A binder at this site had to cover nonpolar patches while accommodating the charged side chains and backbone groups between them, and polar groups are costly to take out of water unless they find new partners. The target was a CASTOR ACT domain-containing protein from Acidobacteriota, and the binder a 76-residue miniprotein. Every structure and binding outcome here was computed rather than measured.

Target sequence: MDHCSLHRQHSRCPHLSNASQAIQEGLLMESAIDILLRTSVEIAPESFAIVSVSFDTWHRLVSEPDRSPRMTAPFMVFMDKYEVTMVLDEIDLAKMRPGLEDAKIETGYRLLTFDTVMDFDVIGFIAEVSRILAAAEIPILPLSAFSRDHLLIKQMHLAAALKALGPHVKELC

Starting binder: MKEVRELAGSFDDNDHYAEAKAFLKEQGASPETIVRAYDLLYELKLIVYERYPDKRDDVTFRLYLDGDDVEVELEV

Backbone model:
């Protein structure tokens, strides 16, 4: 449906010079602003927590078959050299609480998904989203998956975030 | 005019949020109304998890929409 209509190639402007043609060929690359304008933003229904666990706690979790996230909601696990960070539904966190007594937990996040498949070479998408929300003074935590970008936003900021994003996106759903 | 929809099934297996979203969009509800419905459903699901664990496999929520006002009830 998206690509096209077979008609897209017929809308080109024929009067551009060679230097202008090179500029237009660079400009034919879709900008982050243009991508956003055709992007639907999905609002996940869950309340998410961001959890930091130690490597010892993480190793114990992965060694126990019944403690792995078996989620009906989105989740993320990211291990860097300092800790293991998990993003998960607060209901799922409640099921995991035994054994996480020393974890650092921040609750009350909502997940927004920018429902457009991104090439890895897209430039400036998160920068443009961040600019919009920073201008509205809204803290964000961006997450990039293989094909799509996401944001975590505190519940208290959600209404303002939707208001700030609305003019820049295809729809909020 | 008050519109009503039942959302039935298992606490963990049914996508009550997707059903609520679809119903509310059909009624022309704003994104803000859909988010309020999500919040209400999420709160009731937490109550079922904590206080009514024997109902997790067979819960029914009743969603009401009257203009922009959304309410959700747990049916016992």
């Amino acid at each position: 449906m998206d690509h096209c209509s077979l008609h897209r190639q017929h809308s080109r402007c024929p009067h551009l010079s060679n230097a202008s043609q090179a500029i237009q060929e660079g400009l034919l690359m879709e900008s982050a602003i243009d991508i956003l304008l055709r992007t639907s933003v999905e609002i996940a229904p869950e309340s998410f927590a961001i959890v930091s666990v130690s490597f010892d706690t993480w190793h114990r979790l992965v060694s126990e078959p019944d403690r792995s996230p078996r989620m009906t909601a989105p989740f993320m696990v990211f291990m860097d050299k300092y800790e293991v960070t998990m993003v998960l539904d607060e209901i799922d966190l409640a099921k995991m609480r035994p054994g996480l007594e020393d974890a650092k937990i921040e609750t009350g996040y909502r997940l927004l998904t920018f429902d457009t498949v991104m090439d890895f070479d897209v430039i400036g998408f998160i920068a443009e989203v961040s600019r919009i929300l920073a201008a509205a003074e809204i803290p964000i935590l961006p997450l990039s998956a293989f094909s799509r970008d996401h944001l975590l936003i505190k519940q208290m900021h959600l209404a303002a975030a939707l208001k700030a994003l609305g003019p820049h996106v295809k729809e909020l759903c | 005019m008050k519109e009503v929809r039942e959302l039935a099934g298992s606490f963990d297996d049914n996508d009550h949020y997707a059903e609520a979203k679809a119903f509310l969009k059909e009624q022309g509800a704003s994104p803000e109304t859909i988010v309020r419905a999500y919040d209400l459903l999420y709160e009731l699901k937490l109550i079922v998890y904590e206080r009514y664990p024997d109902k997790r496999d067979d819960v029914t929520f009743r969603l009401y929409l009257d203009g922009d006002d959304v309410e959700v009830e747990l049916e016992v």

The binder's second helix supplied most of the initial interface. Its Pro31, Val35, Tyr38 and Tyr49 lay against target Leu172, Ile43, Pro45 and Lys95, respectively. Its Asp39 paired with target Arg110, and its Tyr42 sat among target Glu46, Ser47, Asp89 and Ile91. From the first helix, Tyr17 met target Pro45 and Lys21 met target Cys173, while loop residue Asp12 formed a salt bridge with target Lys95.

Each mutant was made from the parent sequence, meaning the best binder up to that point.

## Mutant 1

With p.Lys25His, p.Asp39Lys and p.Tyr49Glu, computed binding went down sharply. No reliable complex emerged, leaving only the old contacts to reason from. Binder Lys25 had merely grazed the target, but lysine at 39 would face a like charge in target Arg110, and glutamate at 49 removed the ring beside target Lys95. Either could have hurt.

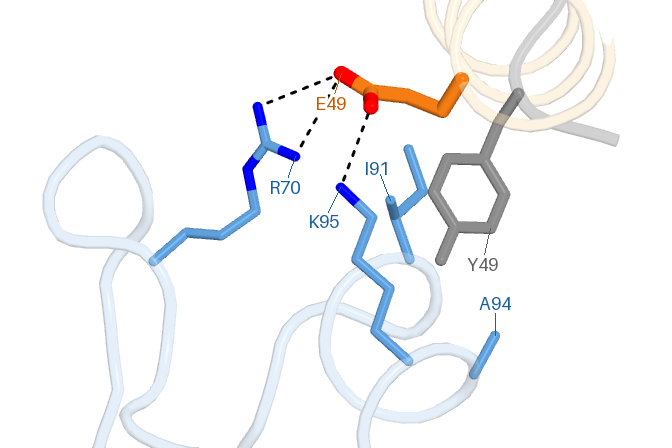
The p.Tyr49Glu change near target Ile91, Ala94 and Lys95, with the old side chain gray, the new one orange and target residues blue. These views use one predicted model apiece and draw its polar contacts as dashes; some don't hold up in repeat predictions, and the text doesn't count them.

## Mutant 2

The pair p.Asp12Thr and p.Tyr38Phe left computed binding essentially unchanged, and the parent sequence stayed. Threonine gave up the salt bridge to target Lys95 and only brushed target Thr72, while phenylalanine still covered target Pro45. Binder Val35 gained contact with target Leu158, and binder Leu46 and Tyr49 with target Ile91. The lost charge and hydroxyl were apparently dispensable, or offset by this packing.

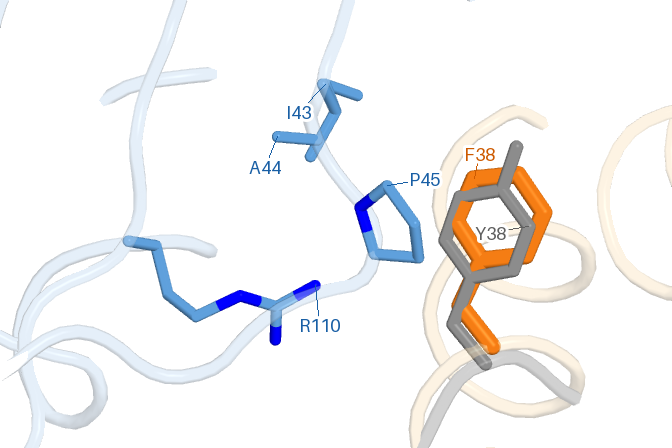
The p.Tyr38Phe change beside target Ile43, Ala44, Pro45 and Arg110.

## Mutant 3

Combining p.Asp12Tyr, p.Tyr17His and p.Lys21Ser gave a much poorer predicted binder, whose placement was uncertain. Losing binder Asp12 had just been tolerated, so the likelier causes were tyrosine's bulk there or the smaller polar side chains facing target Pro45 and Cys173.

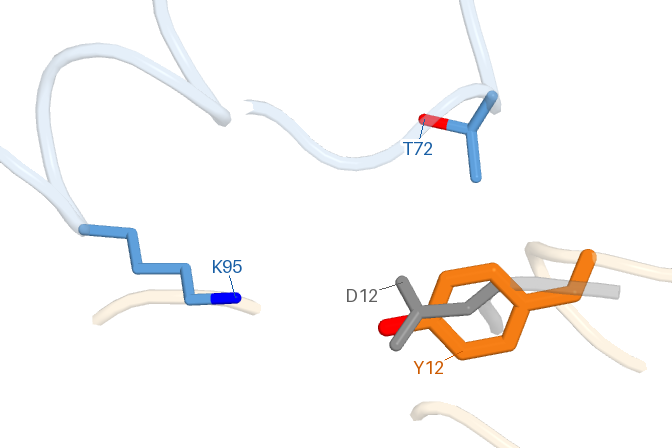
The p.Asp12Tyr change near target Thr72 and Lys95.

## Mutant 4

Computed binding went down with p.Asp39Arg and p.Tyr42Val, and the binder had no dependable position. Its Tyr42 had hydrogen-bonded to target Asp89 and the backbone of target Ser47 and Ile91. Valine lacked both the reach and the hydroxyl of tyrosine, while arginine at 39 probably repelled target Arg110.

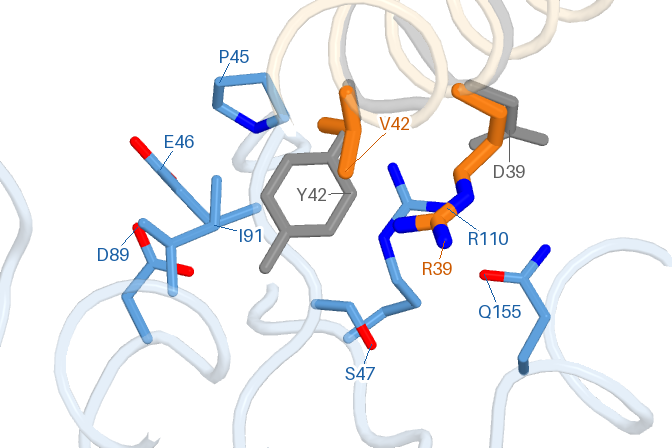
The p.Tyr42Val and p.Asp39Arg changes, laid onto the parent's pose, near target Ser47, Asp89, Ile91 and Arg110.

## Mutant 5

The mutant carrying p.Lys21His and p.Asp39Asn was a far poorer predicted binder. Asparagine kept roughly the shape of aspartate without the charge that complemented target Arg110, and histidine may have fitted against target Cys173 less easily than flexible lysine. Neither idea could be checked, as the complex was poorly defined.

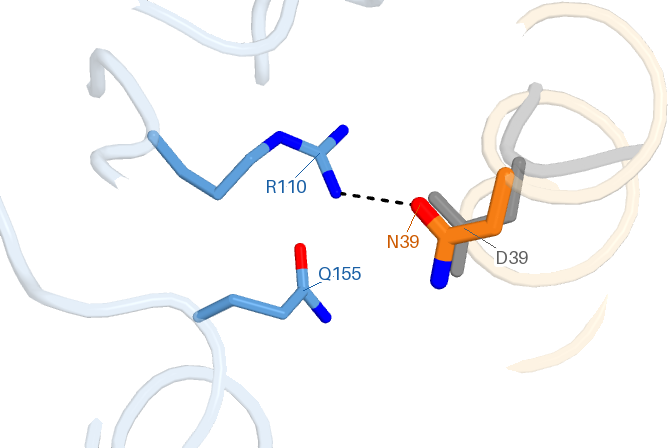
The p.Asp39Asn change beside target Arg110 and Gln155.

## Mutant 6

Together, p.Asp12Glu, p.Lys21Tyr and p.Tyr42Phe sent computed binding steeply down, leaving no trustworthy arrangement. Glutamate preserved the charge facing target Lys95. Phenylalanine, however, removed the hydroxyl that presumably engaged the polar groups around target Asp89, and tyrosine at 21 may have crowded target Cys173.

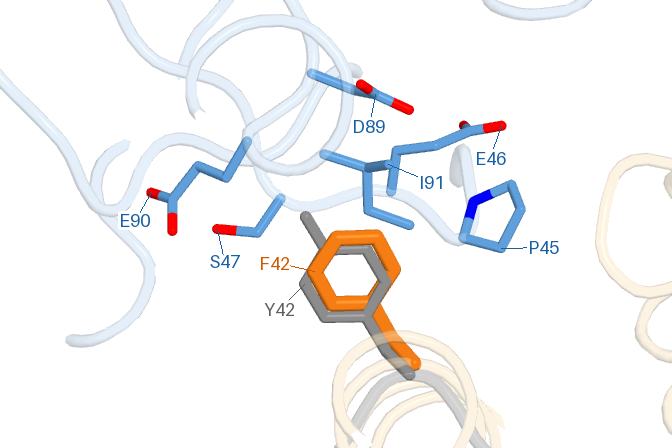
The p.Tyr42Phe change among target Glu46, Ser47, Asp89, Glu90 and Ile91.

## Mutant 7

The changes p.Asp12Thr, p.Lys21Tyr and p.Tyr38Leu produced a much poorer predicted binder that could not be placed reliably. Since the same threonine had been tolerated earlier, suspicion fell on the added ring near target Cys173 and the lost ring against target Pro45.

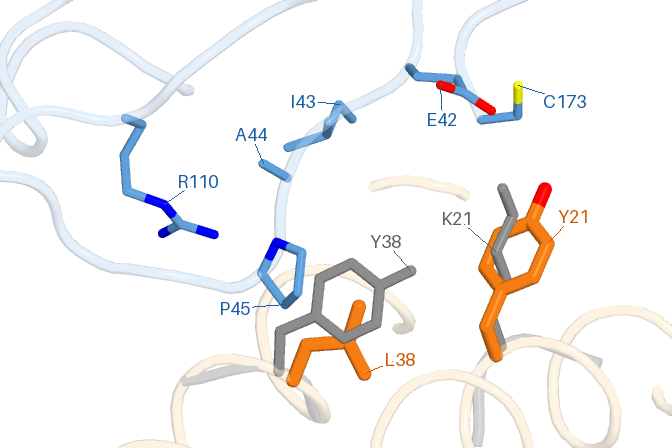
The p.Lys21Tyr and p.Tyr38Leu changes, superimposed on the parent's pose, near target Ile43, Pro45 and Cys173.

## Mutant 8

After p.Val35Trp and p.Tyr38Ile, computed binding went down and the docking became uncertain. Tryptophan may have been too large for the spot where valine had met target Ile43. Isoleucine, although hydrophobic, offered target Pro45 no flat aromatic face, a surface that proline rings often favor.

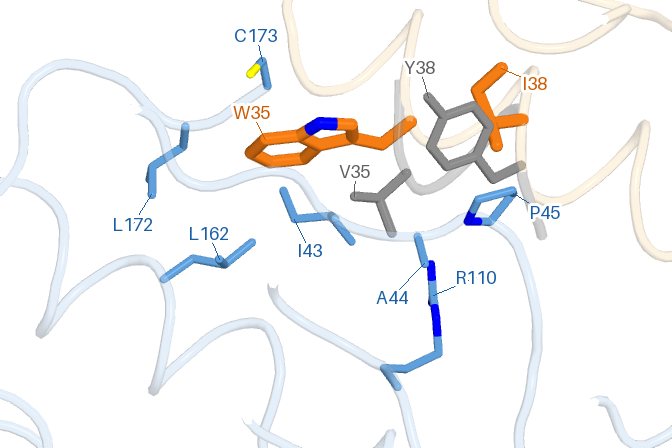
The p.Val35Trp and p.Tyr38Ile changes near target Ile43, Pro45, Leu162 and Leu172.

## Mutant 9

Introducing p.Tyr17Phe and p.Val76Leu made a better predicted binder, which became the parent sequence. Binder Phe17 rested against target Pro45 as tyrosine had, and position 76 made no lasting target contact before or after. Shedding a hydroxyl beside a nonpolar ring may have lowered the cost of displacing water, but the contacts did not explain the gain or show which change supplied it.

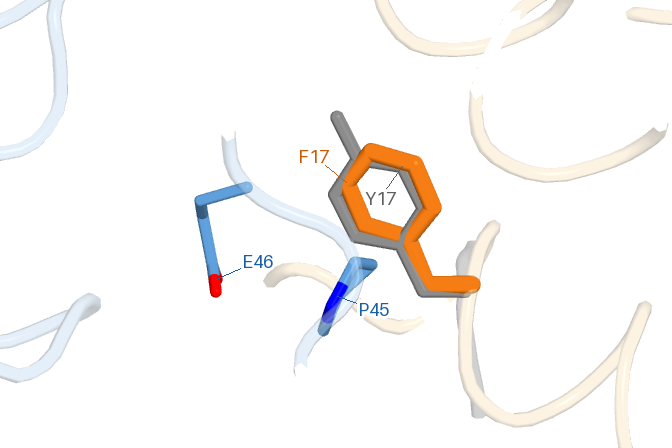
The p.Tyr17Phe change beside target Pro45 and Glu46.

## Mutant 10

On this new parent sequence, p.Asp12Asn and p.Lys21Arg drove computed binding far down. Binder Asp12 had by now only skimmed the target, and asparagine made no persistent contact. Arginine kept the charge at 21 but lost the contact with target Cys173. Binder Phe11 and Tyr49 also left target Ile91 and Lys95, respectively, and binder Tyr42 lost its hydrogen bond to the target's Ser47 backbone, suggesting a wider shift.

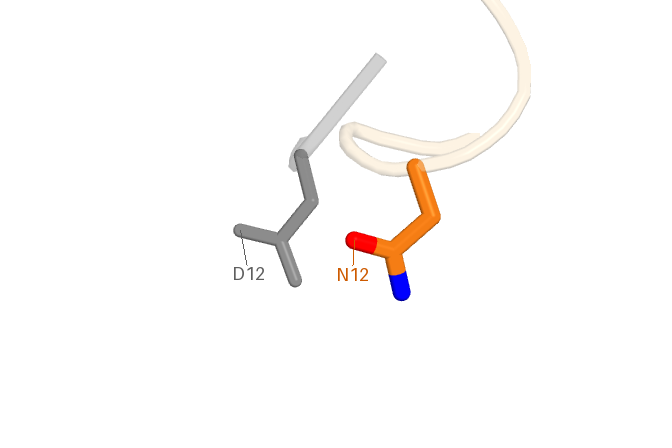
The p.Asp12Asn change, with the old binder laid onto the new pose and no target residue near enough to draw.

## Mutant 11

The combination of p.Asn14Tyr and p.Tyr38Phe was a poorer predicted binder. Binder Asn14 had hydrogen-bonded to the backbone of target Thr72. Tyrosine lost that link, and nearby binder Phe11 came away from target Ile91. Phenylalanine at 38 still met target Pro45 and had been tolerated before, making the loop change the likelier cause.

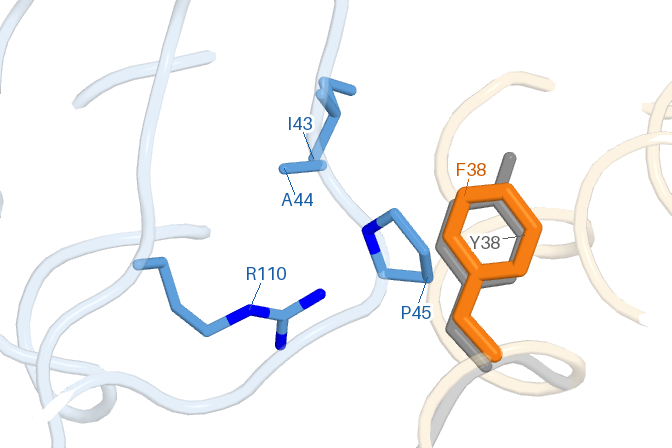
The p.Tyr38Phe change with target Ile43, Ala44, Pro45 and Arg110.

## Mutant 12

Computed binding went down a long way with p.Asn14Leu and p.Lys25Ile, and no convincing complex was found. Leucine's side chain could not hydrogen-bond to the target's Thr72 backbone. Isoleucine removed a positive charge at the fringe of target Glu171 and Cys173, perhaps sacrificing some loose electrostatic attraction.

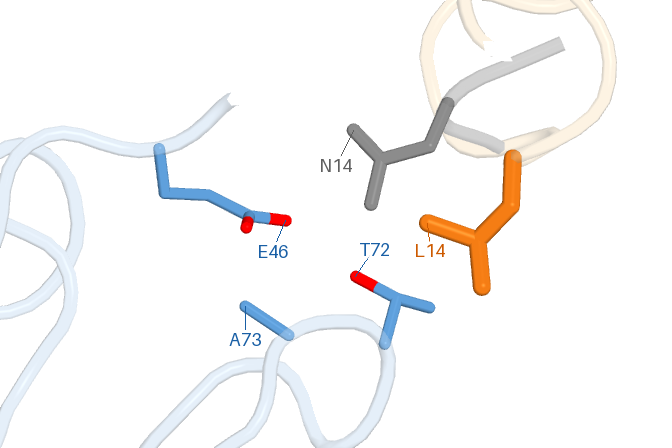
The p.Asn14Leu change near target Glu46, Thr72 and Ala73.

## Mutant 13

With p.Lys25Glu, p.Tyr38His and p.Tyr42Trp, the design became a far poorer predicted binder of uncertain orientation. In the parent sequence, Tyr42 hydrogen-bonded to target Asp89 and the backbone of target Ser47, Glu90 and Ile91, a network that the larger indole probably could not reproduce. Histidine also offered target Pro45 a smaller, more polar ring, and glutamate brought a like charge near target Glu171.

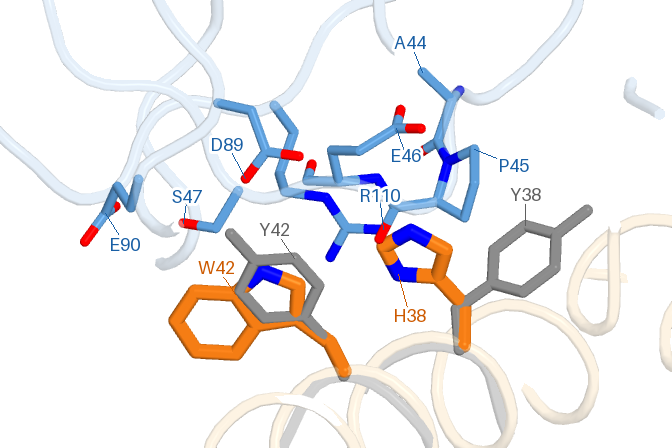
The p.Tyr42Trp and p.Tyr38His changes, placed on the parent's pose, near target Pro45, Ser47, Asp89 and Glu90.

## Mutant 14

The changes p.Pro31Phe and p.Val35Asn took computed binding sharply down, even though contacts were gained. Where binder Pro31 had met only target Leu172, phenylalanine also reached target Ile43, Leu162 and Cys173, and binder Tyr49 picked up target Ala94. Asparagine at 35 traded packing against target Ile43 for a hydrogen bond to target Arg110. An amide beside this nonpolar patch, or an oversized ring within it, may have cost more than the new contacts returned.

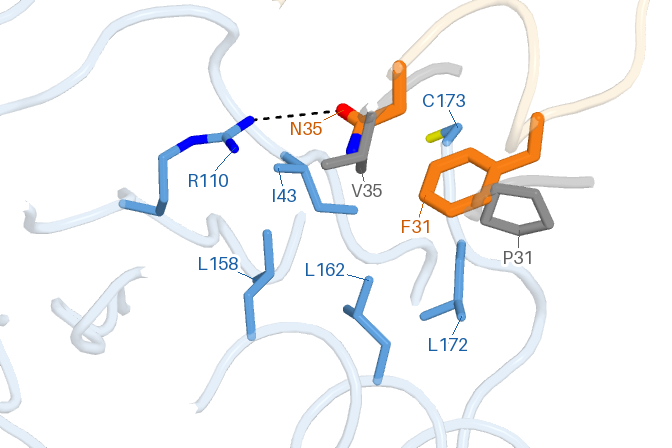
The p.Pro31Phe and p.Val35Asn changes among target Ile43, Arg110, Leu162, Leu172 and Cys173.

## Mutant 15

A much poorer predicted binder resulted from p.Phe17Trp, p.Lys21Asp and p.Tyr38Gln. Both binder rings against target Pro45 were altered, one enlarged and the other replaced by a flexible amide, while a short acid replaced the lysine beside target Cys173. Any of these could have loosened the packing, but the modelled geometry was too doubtful to tell.

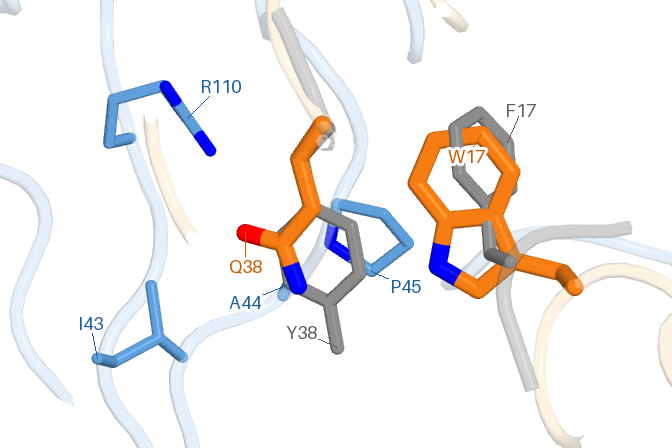
The p.Tyr38Gln and p.Phe17Trp changes, overlaid on the parent's pose, near target Ile43, Ala44 and Pro45.

## Mutant 16

The pair p.Val35Ile and p.Asp39Glu brought computed binding down. Isoleucine still touched target Ile43, and glutamate retained both the salt bridge to target Arg110 and a hydrogen bond to target Gln155. The contacts therefore gave no explanation, although an extra carbon in each side chain might have strained a close fit.

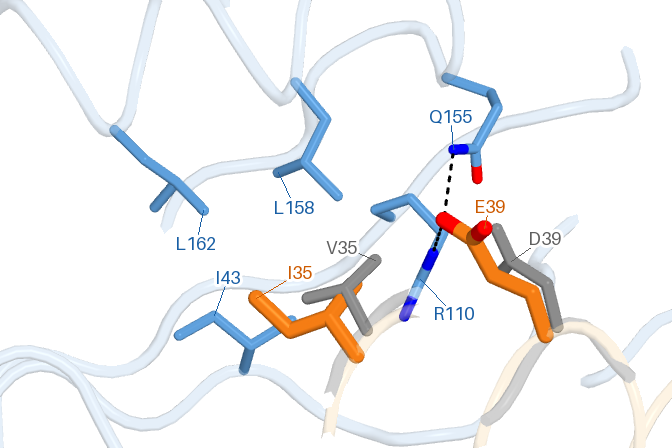
The p.Val35Ile and p.Asp39Glu changes beside target Ile43, Arg110 and Gln155.

## Mutant 17

With p.Asp13Thr, p.Pro31Ile and p.Tyr49Phe, computed binding went up, and all three entered the parent sequence. Binder Ile31 kept the contact with target Leu172 and added target Ile43 and Cys173. Binder Phe49 stayed against target Lys95 and added target Ile91 and Ala94. Position 13 had no stable target contact in either form. Broader nonpolar packing toward both ends of the helix was a plausible cause, though no change was tested alone.

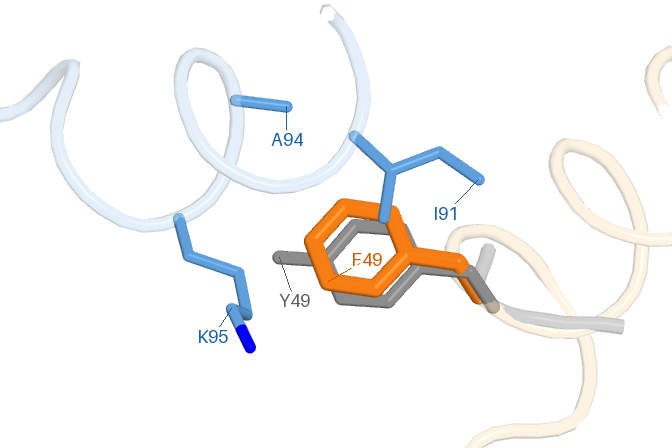
The p.Tyr49Phe change beside target Ile91, Ala94 and Lys95.

## Mutant 18

Making p.Phe11Lys and p.Phe17Val yielded a far poorer predicted binder. Binder Phe11 had leaned against target Ile91, a hydrophobic contact that charged lysine did not maintain. Valine at 17 still reached target Pro45, but presumably covered less of it. Removing these rings might also have disturbed the binder's own packing.

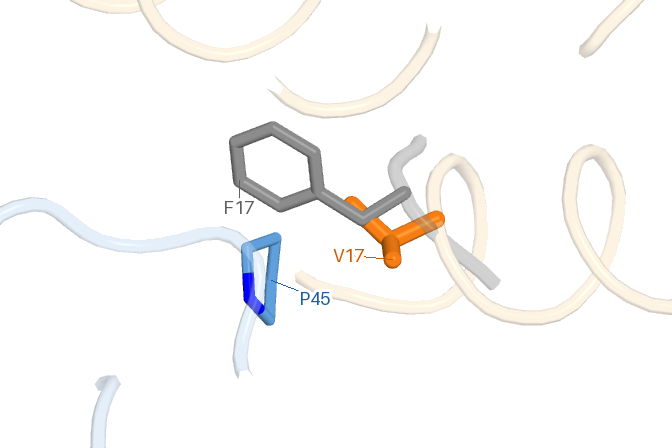
The p.Phe17Val change beside target Pro45.

## What the predictions favored

The best design was mutant 17, a far better predicted binder than the start. It carried p.Asp13Thr, p.Tyr17Phe, p.Pro31Ile, p.Tyr49Phe and p.Val76Leu.

Final binder: MKEVRELAGSFDTNDHFAEAKAFLKEQGASIETIVRAYDLLYELKLIVFERYPDKRDDVTFRLYLDGDDVEVELEL

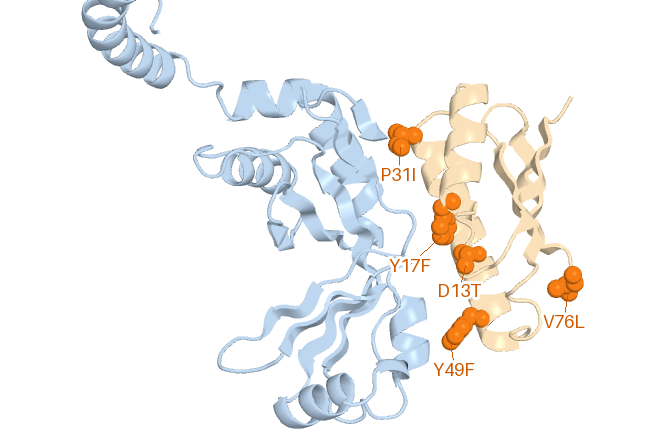
The whole final complex, with the target pale blue, the binder pale orange and side chains differing from the start shown as orange spheres.

The predictions favored a precise polar center flanked by hydrophobic packing. In the confidently modelled final interface, binder Tyr42 hydrogen-bonded to target Asp89 and the backbone of target Ser47, Glu90 and Ile91, while the short acid of binder Asp39 paired with target Arg110. Around them, the binder's aromatic Phe17 and Tyr38 covered target Pro45, and its Phe11, Leu46 and Phe49 gathered on target Ile91. Its branched Ile31 met target Ile43, Leu172 and Cys173, and its flexible Lys21 lay along that same cysteine.

The predictions disfavored every mutant that replaced binder Lys21, Asp39 or Tyr42, even conservatively, and likewise those replacing Asn14 or Val35. Because changes always came in groups, these preferences remained inferences. On that evidence, the things to avoid were a positive charge opposite target Arg110, small or polar replacements for the rings on target Pro45 and Ile91, and a larger or polar side chain at binder position 35.